# Mutating an antibody Fv against aconitate hydratase 2

The starting design was an antibody Fv, a VH paired with a VL, with no reliably modelled position on its target, a segment of aconitate hydratase 2 from Gammaproteobacteria. All structures and binding changes here came from structure prediction, not from measurement.

Target sequence: MLADYKQHSAERAEKGIPPKPLTAEQVAQLVKLLQSAVPEEGDLLLQLLTHHVPSGVDDAAKIKAEFLDHIAQQKADSPLITREEAVRLLGTMQGDITYSH

Starting design: VH: EVQLQESGPSLVKPSQTLSLTCSVTGDSRRNGAWSWIRKFPGNKLEYMGYISFKGRTKYHPSLKSRISITRDTSKNQHYLQLSSVTTEDTATYYCANYIGSYWGEGTLVTVSA VL: DIVLTQSPATLSVTPGDSVSLSCRASQSVIAFIHWYQQKSHESPRLLIKYTDELMSGIPSRFSGSGSGTDFTLSINSVETEDFGMYFCQQTFFYPKTFGGGTKLEIK

Folding the sequences together gives this model.
Amino acid sequence: MLADYKQHSAERAEKGIPPKPLTAEQVAQLVKLLQSAVPEEGDLLLQLLTHHVPSGVDDAAKIKAEFLDHIAQQKADSPLITREEAVRLLGTMQGDITYSH
Amino acid sequence: EVQLQESGPSLVKPSQTLSLTCSVTGDSRRNGAWSWIRKFPGNKLEYMGYISFKGRTKYHPSLKSRISITRDTSKNQHYLQLSSVTTEDTATYYCANYIGSYWGEGTLVTVSA
Amino acid sequence: DIVLTQSPATLSVTPGDSVSLSCRASQSVIAFIHWYQQKSHESPRLLIKYTDELMSGIPSRFSGSGSGTDFTLSINSVETEDFGMYFCQQTFFYPKTFGGGTKLEIK
């Protein structure tokens, strides 16, 4: 998933265009990778979760919000994301105007 | 390749502190969180907790008052301390990475007078 | 805590038989189930992560399926090295929990 997404992102950057938003399946895989505990991938995983998930009622956004909500409630865990980061990310999803296209 | 090995005493008296070391070899210091798991007589496994690559800990609620997981990144080691042990803490203790793809060999710790 | 119930507790088979081991969660864990094998005097070995993702080096006769609360580990044509304990683990909820195990033994 990450290698394919890095290649996709690089190809679009050569054309001066942003990568496509993550699909619901890609976000579900991203959630699994947040349990990998590989520090070198952590920043990219958090960047993808933060900036590359469609906003609103998209299935990708629902998966992201559910996962973050469970971490914020201390019902779920990841070694790569703290409770405080999960709360902050949920707050940006509710008030993030940049994704209200 | 990552390898883990537990070390420490195999016999501990009740009310004492159980202390174990996990030594990690291979390119492992940057691999994130390290866990402790124990297996009781009768094949019951319990996830005890972990320490993250940033040094944050999270513990099983039933152990929260007695457990400490710490690390020394310069030695590639992480440590388990379990205070006030009873015979119910007799188990084989394993260290593992967070996802569970690498496990130590395990060390049997018997708590007995 | 999420309770994982494995059944049967013991499964006696002859090499060559195909088997299915069940893991049932007390509430949905989506697909966050791992399967471990533990042979006598060995450490647990991760066979399958996230329901159906076979780990590198694990024989293709092992497979996993399920979602939500009901999960299955399948072994096509059991081999003599497959006998031992099998544990499921859920990793979605805190704390992580293990099932009670299924012992796969020779008939």

Residues are numbered sequentially along each chain, and antibody residues are marked VH or VL. Each round mutated the best design so far, called the reference.

## Round 1: VL F32Y

The VL F32Y variant showed better predicted binding and became the reference. The Fv now settled on the target, with VL Tyr32 of CDR-L1 lying against the helical target residue Lys32. The added hydroxyl may suit that polar surface, but no hydrogen bond explained the gain.

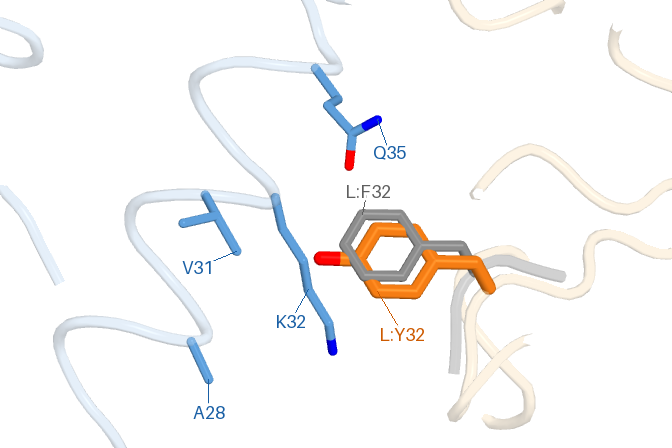
VL F32Y, with the old side chain gray, the new one orange, and target Ala28, Val31, Lys32 and Gln35 blue. Dashes in these pictures mark polar contacts in a single prediction; a bond that most other predictions lack is treated as absent in the text.

## Round 2: VH R56K

For VH R56K, the model returned essentially unaltered binding. In CDR-H2, the arginine had rested on target Thr82, whereas the lysine formed a salt bridge with target Asp77 and hydrogen bonds to the backbone of Ser78 and Ile81. The extra polar contacts brought no net benefit, and arginine stayed.

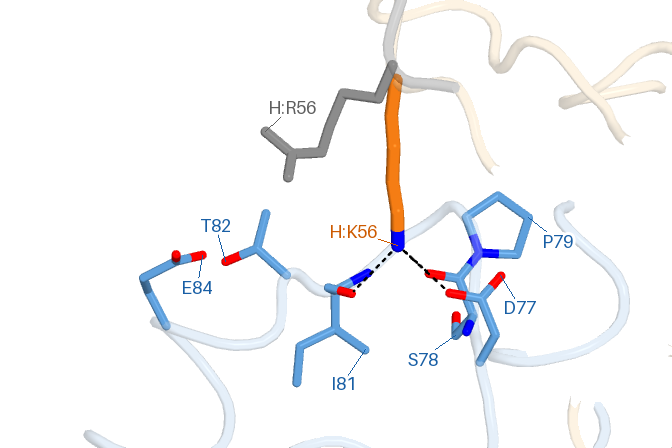
VH R56K beside target Asp77, Ser78, Ile81 and Thr82.

## Round 3: VH I99S and VL Y50W

Predicted affinity with VH I99S and VL Y50W was about the same. The small VH Ser99 only grazed target Ser36, where isoleucine had packed. VL Trp50 leaned on target Lys32 and Ser36 but lacked the tyrosine's hydrogen bond to the Lys32 backbone. Gains and losses may have cancelled, and neither mutation was kept.

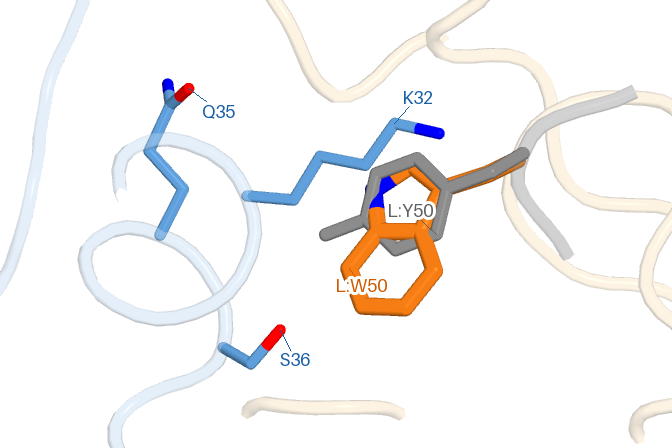
VL Y50W with target Lys32, Gln35 and Ser36.

## Round 4: VL F92Y

The VL F92Y variant was predicted to bind far better and became the reference. In CDR-L3, phenylalanine had simply packed against target His70. Tyrosine hydrogen-bonded to that histidine, also packed against target Gln35, Phe67 and Ala76, and bonded to Gln35 through its backbone. The hydroxyl probably helped fix the ring between the two helices.

Meanwhile, VH Arg56 left target Thr82 for a salt bridge with Asp77 and a bond to the Ser78 backbone, and VH Phe53 lost target Leu80.

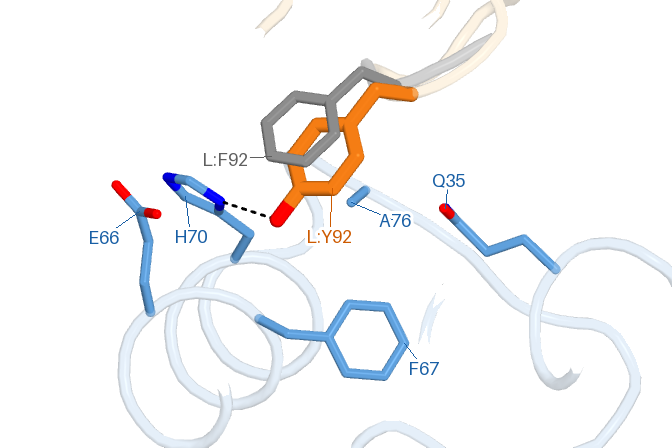
VL F92Y among target Gln35, Phe67, His70 and Ala76.

## Round 5: VH F53I and VL F93N

With VH F53I and VL F93N, modelled binding was severely impaired, and the pair was dropped. VH Phe53 had packed on target Pro39, and VL Phe93 on target His70 and Lys75. Without these rings the Fv could not be placed reliably, though either loss might have been responsible.

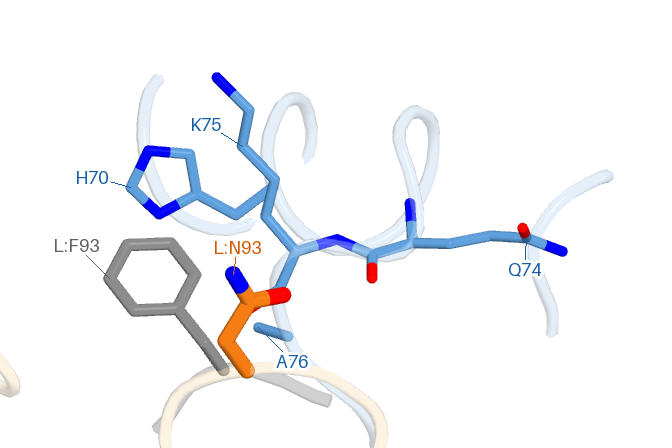
VL F93N near target His70, Gln74, Lys75 and Ala76.

## Round 6: VH Y50F and VL Y92L

Expected affinity for VH Y50F with VL Y92L fell sharply, and the reference stood. VH Tyr50 had hydrogen-bonded to target Asp77 and packed on Asp77 and Pro79, while VL Tyr92 had held target His70. Neither replacement can form a side-chain hydrogen bond, which may explain why no dependable pose emerged.

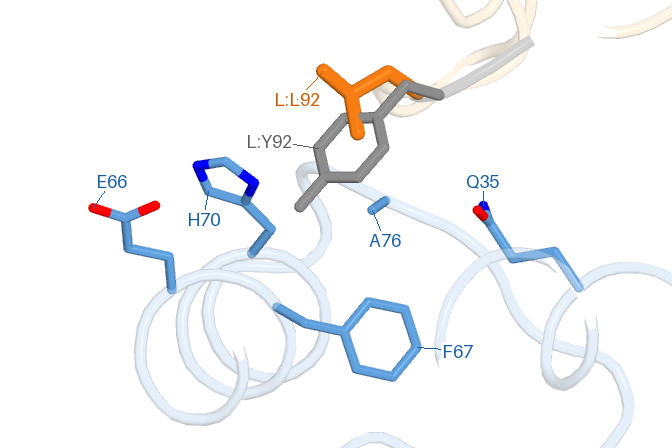
VL Y92L facing target Gln35, Phe67, His70 and Ala76.

## Round 7: VL Y32P/Y94W

The VL Y32P/Y94W variant showed little change in predicted binding and was not kept. VL Pro32 gave up the packing on target Lys32. VL Trp94 reproduced the tyrosine's contacts, a backbone-to-backbone bond with target Lys75 and packing on Ala76 and Asp77, and VH Phe53 regained target Leu80. VL Tyr32 seemed dispensable in this setting.

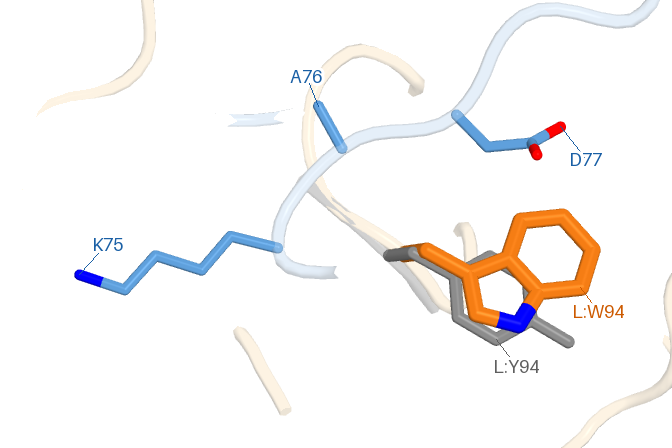
VL Y94W along target Lys75, Ala76 and Asp77.

## Round 8: VH R29V/N31S/Y98G and VL I30L

For VH R29V/N31S/Y98G with VL I30L, the model gave much poorer binding, so none was retained. VH Arg29 and Asn31 had only brushed the target around Pro39, and VL residue 30 made no lasting contact in either form. The likeliest cause was VH Gly98 in CDR-H3, which lost all the tyrosine's packing on target Ser36, Ala37 and Pro79.

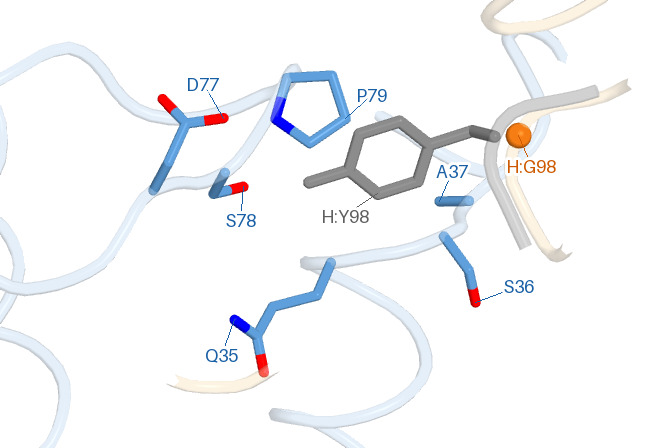
VH Y98G opposite target Ser36, Ala37 and Pro79.

## Round 9: VH A33N/K58R

Predicted affinity improved with VH A33N/K58R, which became the reference. VH Asn33 packed on target Pro79 as alanine had. VH Lys58 had only rested against target Asp77, but arginine added a salt bridge there and hydrogen bonds to the backbone of Gln74 and Ala76. A guanidinium group can serve several acceptors at once, making this the more plausible contributor.

VH Tyr98 also gained a hydrogen bond to target Asp77, and VL Tyr50 one to Gln35, while VL Tyr92 lost its backbone bond to Gln35.

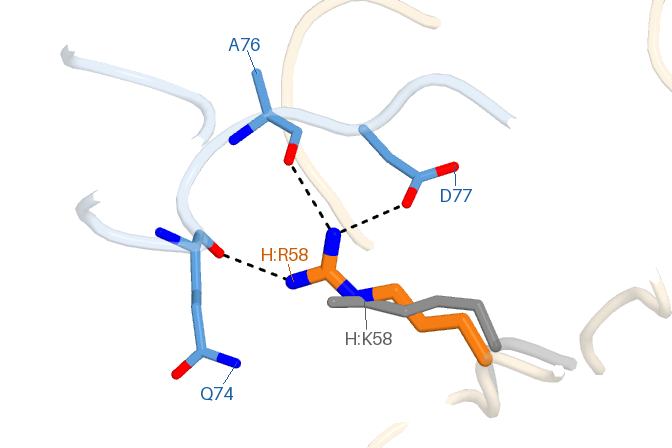
VH K58R with target Gln74, Ala76 and Asp77.

## Round 10: VL Y92R

The VL Y92R variant had far weaker predicted binding and was discarded. Arginine merely skimmed target His70, Lys75 and Ala76, losing the tyrosine's packing and hydrogen bond at His70. VL Tyr32, Tyr50 and Thr91 also lost contacts with target Gln35, and a new salt bridge from VH Arg30 to target Glu40 did not compensate. A flexible hydrogen-bond donor apparently could not replace the phenol ring.

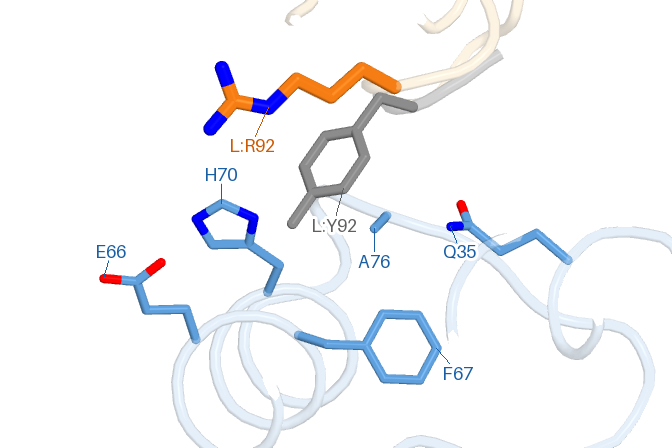
VL Y92R among target Gln35, Phe67, His70 and Ala76.

## Round 11: VH Y98I and VL Y50E

Modelled binding with VH Y98I and VL Y50E was impaired, and both were dropped. VH Ile98 lost the hydrogen bond to target Asp77 and the close packing on Gln35 and Pro79. VL Glu50 still touched target Lys32 but formed no salt bridge, and the bonds to Gln35 and the Lys32 backbone disappeared. VH Arg58 also lost its bonds to the target backbone.

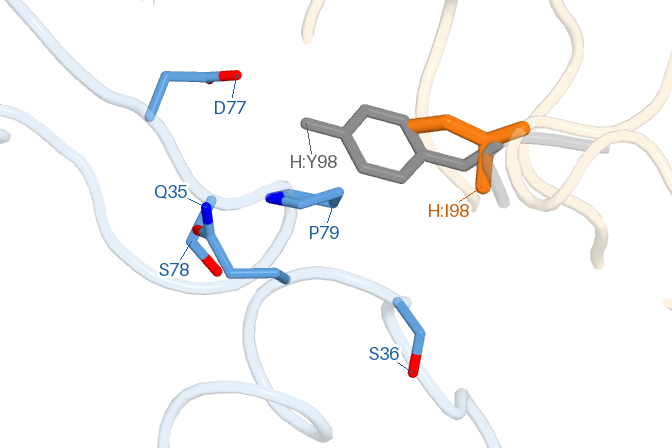
VH Y98I near target Gln35, Ser36, Asp77 and Pro79.

## Round 12: VH Y50F/R56A/R58K and VL Y94H

Expected affinity for VH Y50F/R56A/R58K with VL Y94H was badly compromised, leaving the reference in place. VH Phe50 lost the hydrogen bond to target Asp77, Ala56 let go of the target, and Lys58 lost the Asp77 salt bridge and the Gln74 bond. VL His94 kept the backbone bond to target Lys75. The weakened CDR-H2 grip on this loop probably outweighed a new salt bridge from VL Lys96 to Asp77.

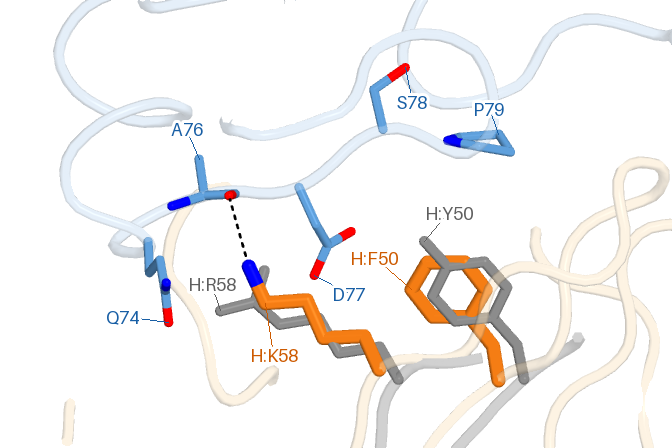
VH R58K and Y50F around target Gln74, Ala76, Asp77 and Pro79.

## Round 13: VH R29V and VL Y32F

The variant with VH R29V and VL Y32F showed roughly unchanged predicted binding and was not adopted. VH Val29 lost the arginine's contact with target Val38. VL Phe32 packed on target Lys32 and Gln35 like tyrosine, and added Val31. The hydroxyl that helped in round 1 no longer seemed necessary.

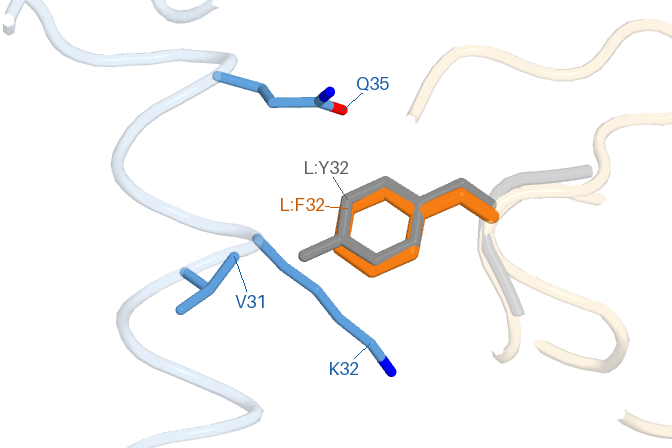
VL Y32F against target Val31, Lys32 and Gln35.

## Round 14: VH N33M/S52Y and VL Y92F/Y94Q

For VH N33M/S52Y with VL Y92F/Y94Q, the model reported greatly impaired binding, and the set was rejected. No convincing pose remained. VL Phe92 lacked the hydroxyl that had bonded to target His70, and the bulkier VH residues may have crowded target Pro79. VL residue 94 had bound through its backbone, making it a less obvious suspect.

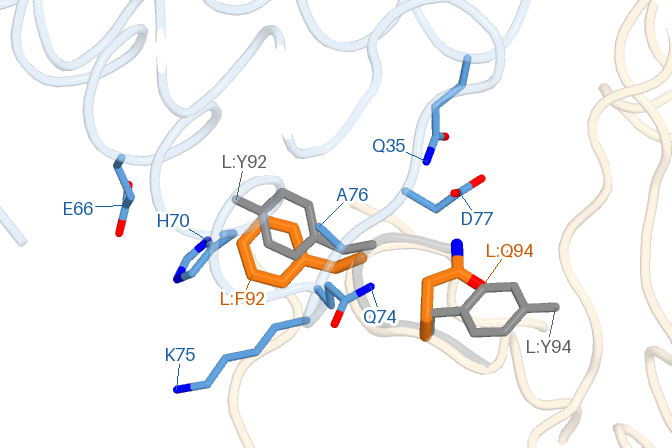
VL Y92F/Y94Q, overlaid on the reference pose, with target His70, Lys75, Ala76 and Asp77.

## Round 15: VH N33R/F53Y and VL Y32T/Y92R

Predicted affinity with VH N33R/F53Y and VL Y32T/Y92R dropped steeply, and the reference held. The mutations altered contacts with target Pro79, Pro39 and Leu80 on the VH side, and Lys32, Gln35 and His70 on the VL side, and the Fv's placement became uncertain. VL Y92R had been very damaging alone, so little could be concluded about the others.

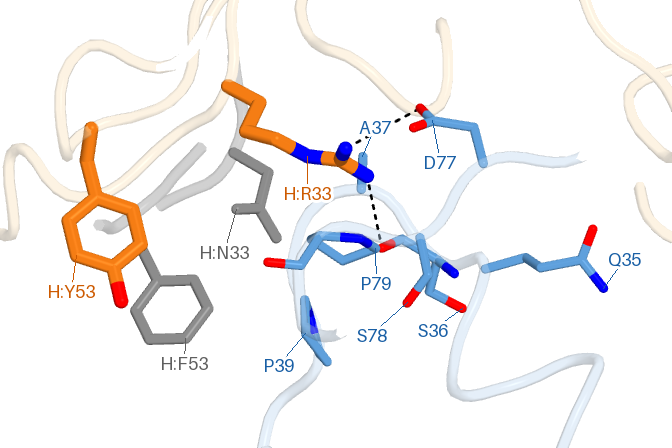
VH N33R/F53Y near target Ala37, Pro39 and Pro79.

## Round 16: VH I99T and VL A31D/D52N/Y94W

The variant with VH I99T and VL A31D/D52N/Y94W showed better predicted binding and became the reference. VL Asp31 formed a salt bridge with target Lys32, where alanine had made no lasting contact, while VL Glu53 lost its own bridge to that lysine. VL Trp94 kept the backbone bond to target Lys75 and added packing on Asp77.

VH Thr99 still packed on target Ser36, and VL residue 52 stayed out of contact. VL Tyr92 gained packing on target Ala76 and a backbone bond with Asp77. No single mutation could be credited.

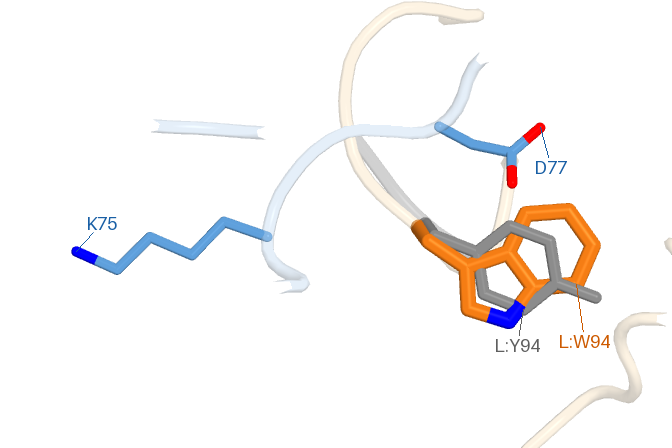
VL Y94W beside target Lys75 and Asp77.

## The resulting design

The best design came from round 16 and carried VH A33N/K58R/I99T and VL A31D/F32Y/D52N/F92Y/Y94W. It had a confidently modelled interface and was predicted to bind far better than the start.

Final design: VH: EVQLQESGPSLVKPSQTLSLTCSVTGDSRRNGNWSWIRKFPGNKLEYMGYISFKGRTRYHPSLKSRISITRDTSKNQHYLQLSSVTTEDTATYYCANYTGSYWGEGTLVTVSA VL: DIVLTQSPATLSVTPGDSVSLSCRASQSVIDYIHWYQQKSHESPRLLIKYTNELMSGIPSRFSGSGSGTDFTLSINSVETEDFGMYFCQQTYFWPKTFGGGTKLEIK

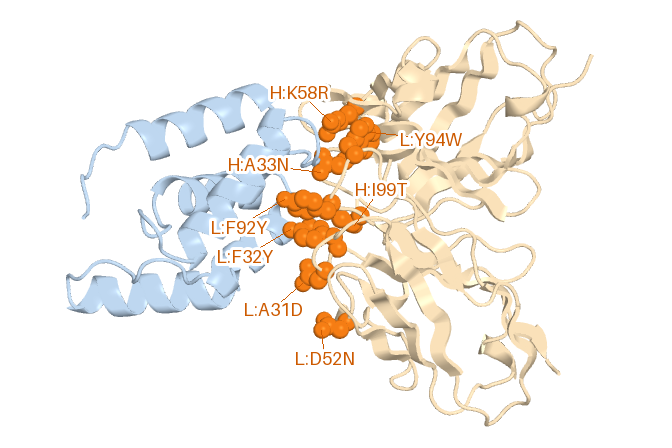
The whole complex, with the target pale blue, the Fv pale orange and the mutated side chains as orange spheres.

## What the target wants

The predictions favored tyrosine at VL 92 most clearly, packed against and hydrogen-bonded to target His70. On the target's Gln74–Leu80 loop, they favored hydrogen-bond donors around Asp77, supplied by VH Tyr50, Tyr98 and Arg58, with VL Trp94 pairing backbone to backbone with Lys75. The better designs also kept aromatic rings at VH 53, against target Pro39 and Leu80, and VL 93, against Lys75.

The helix bearing target Lys32 and Gln35 was more forgiving. It accepted an aromatic residue at VL 50, an acid at VL 31 and several side chains at VL 32.

The predictions argued against replacing VL Tyr92. They also disfavored combinations that removed the VH Tyr50 hydroxyl or the VH Tyr98 ring, or put long side chains at VH 33, although those changes were never tested alone.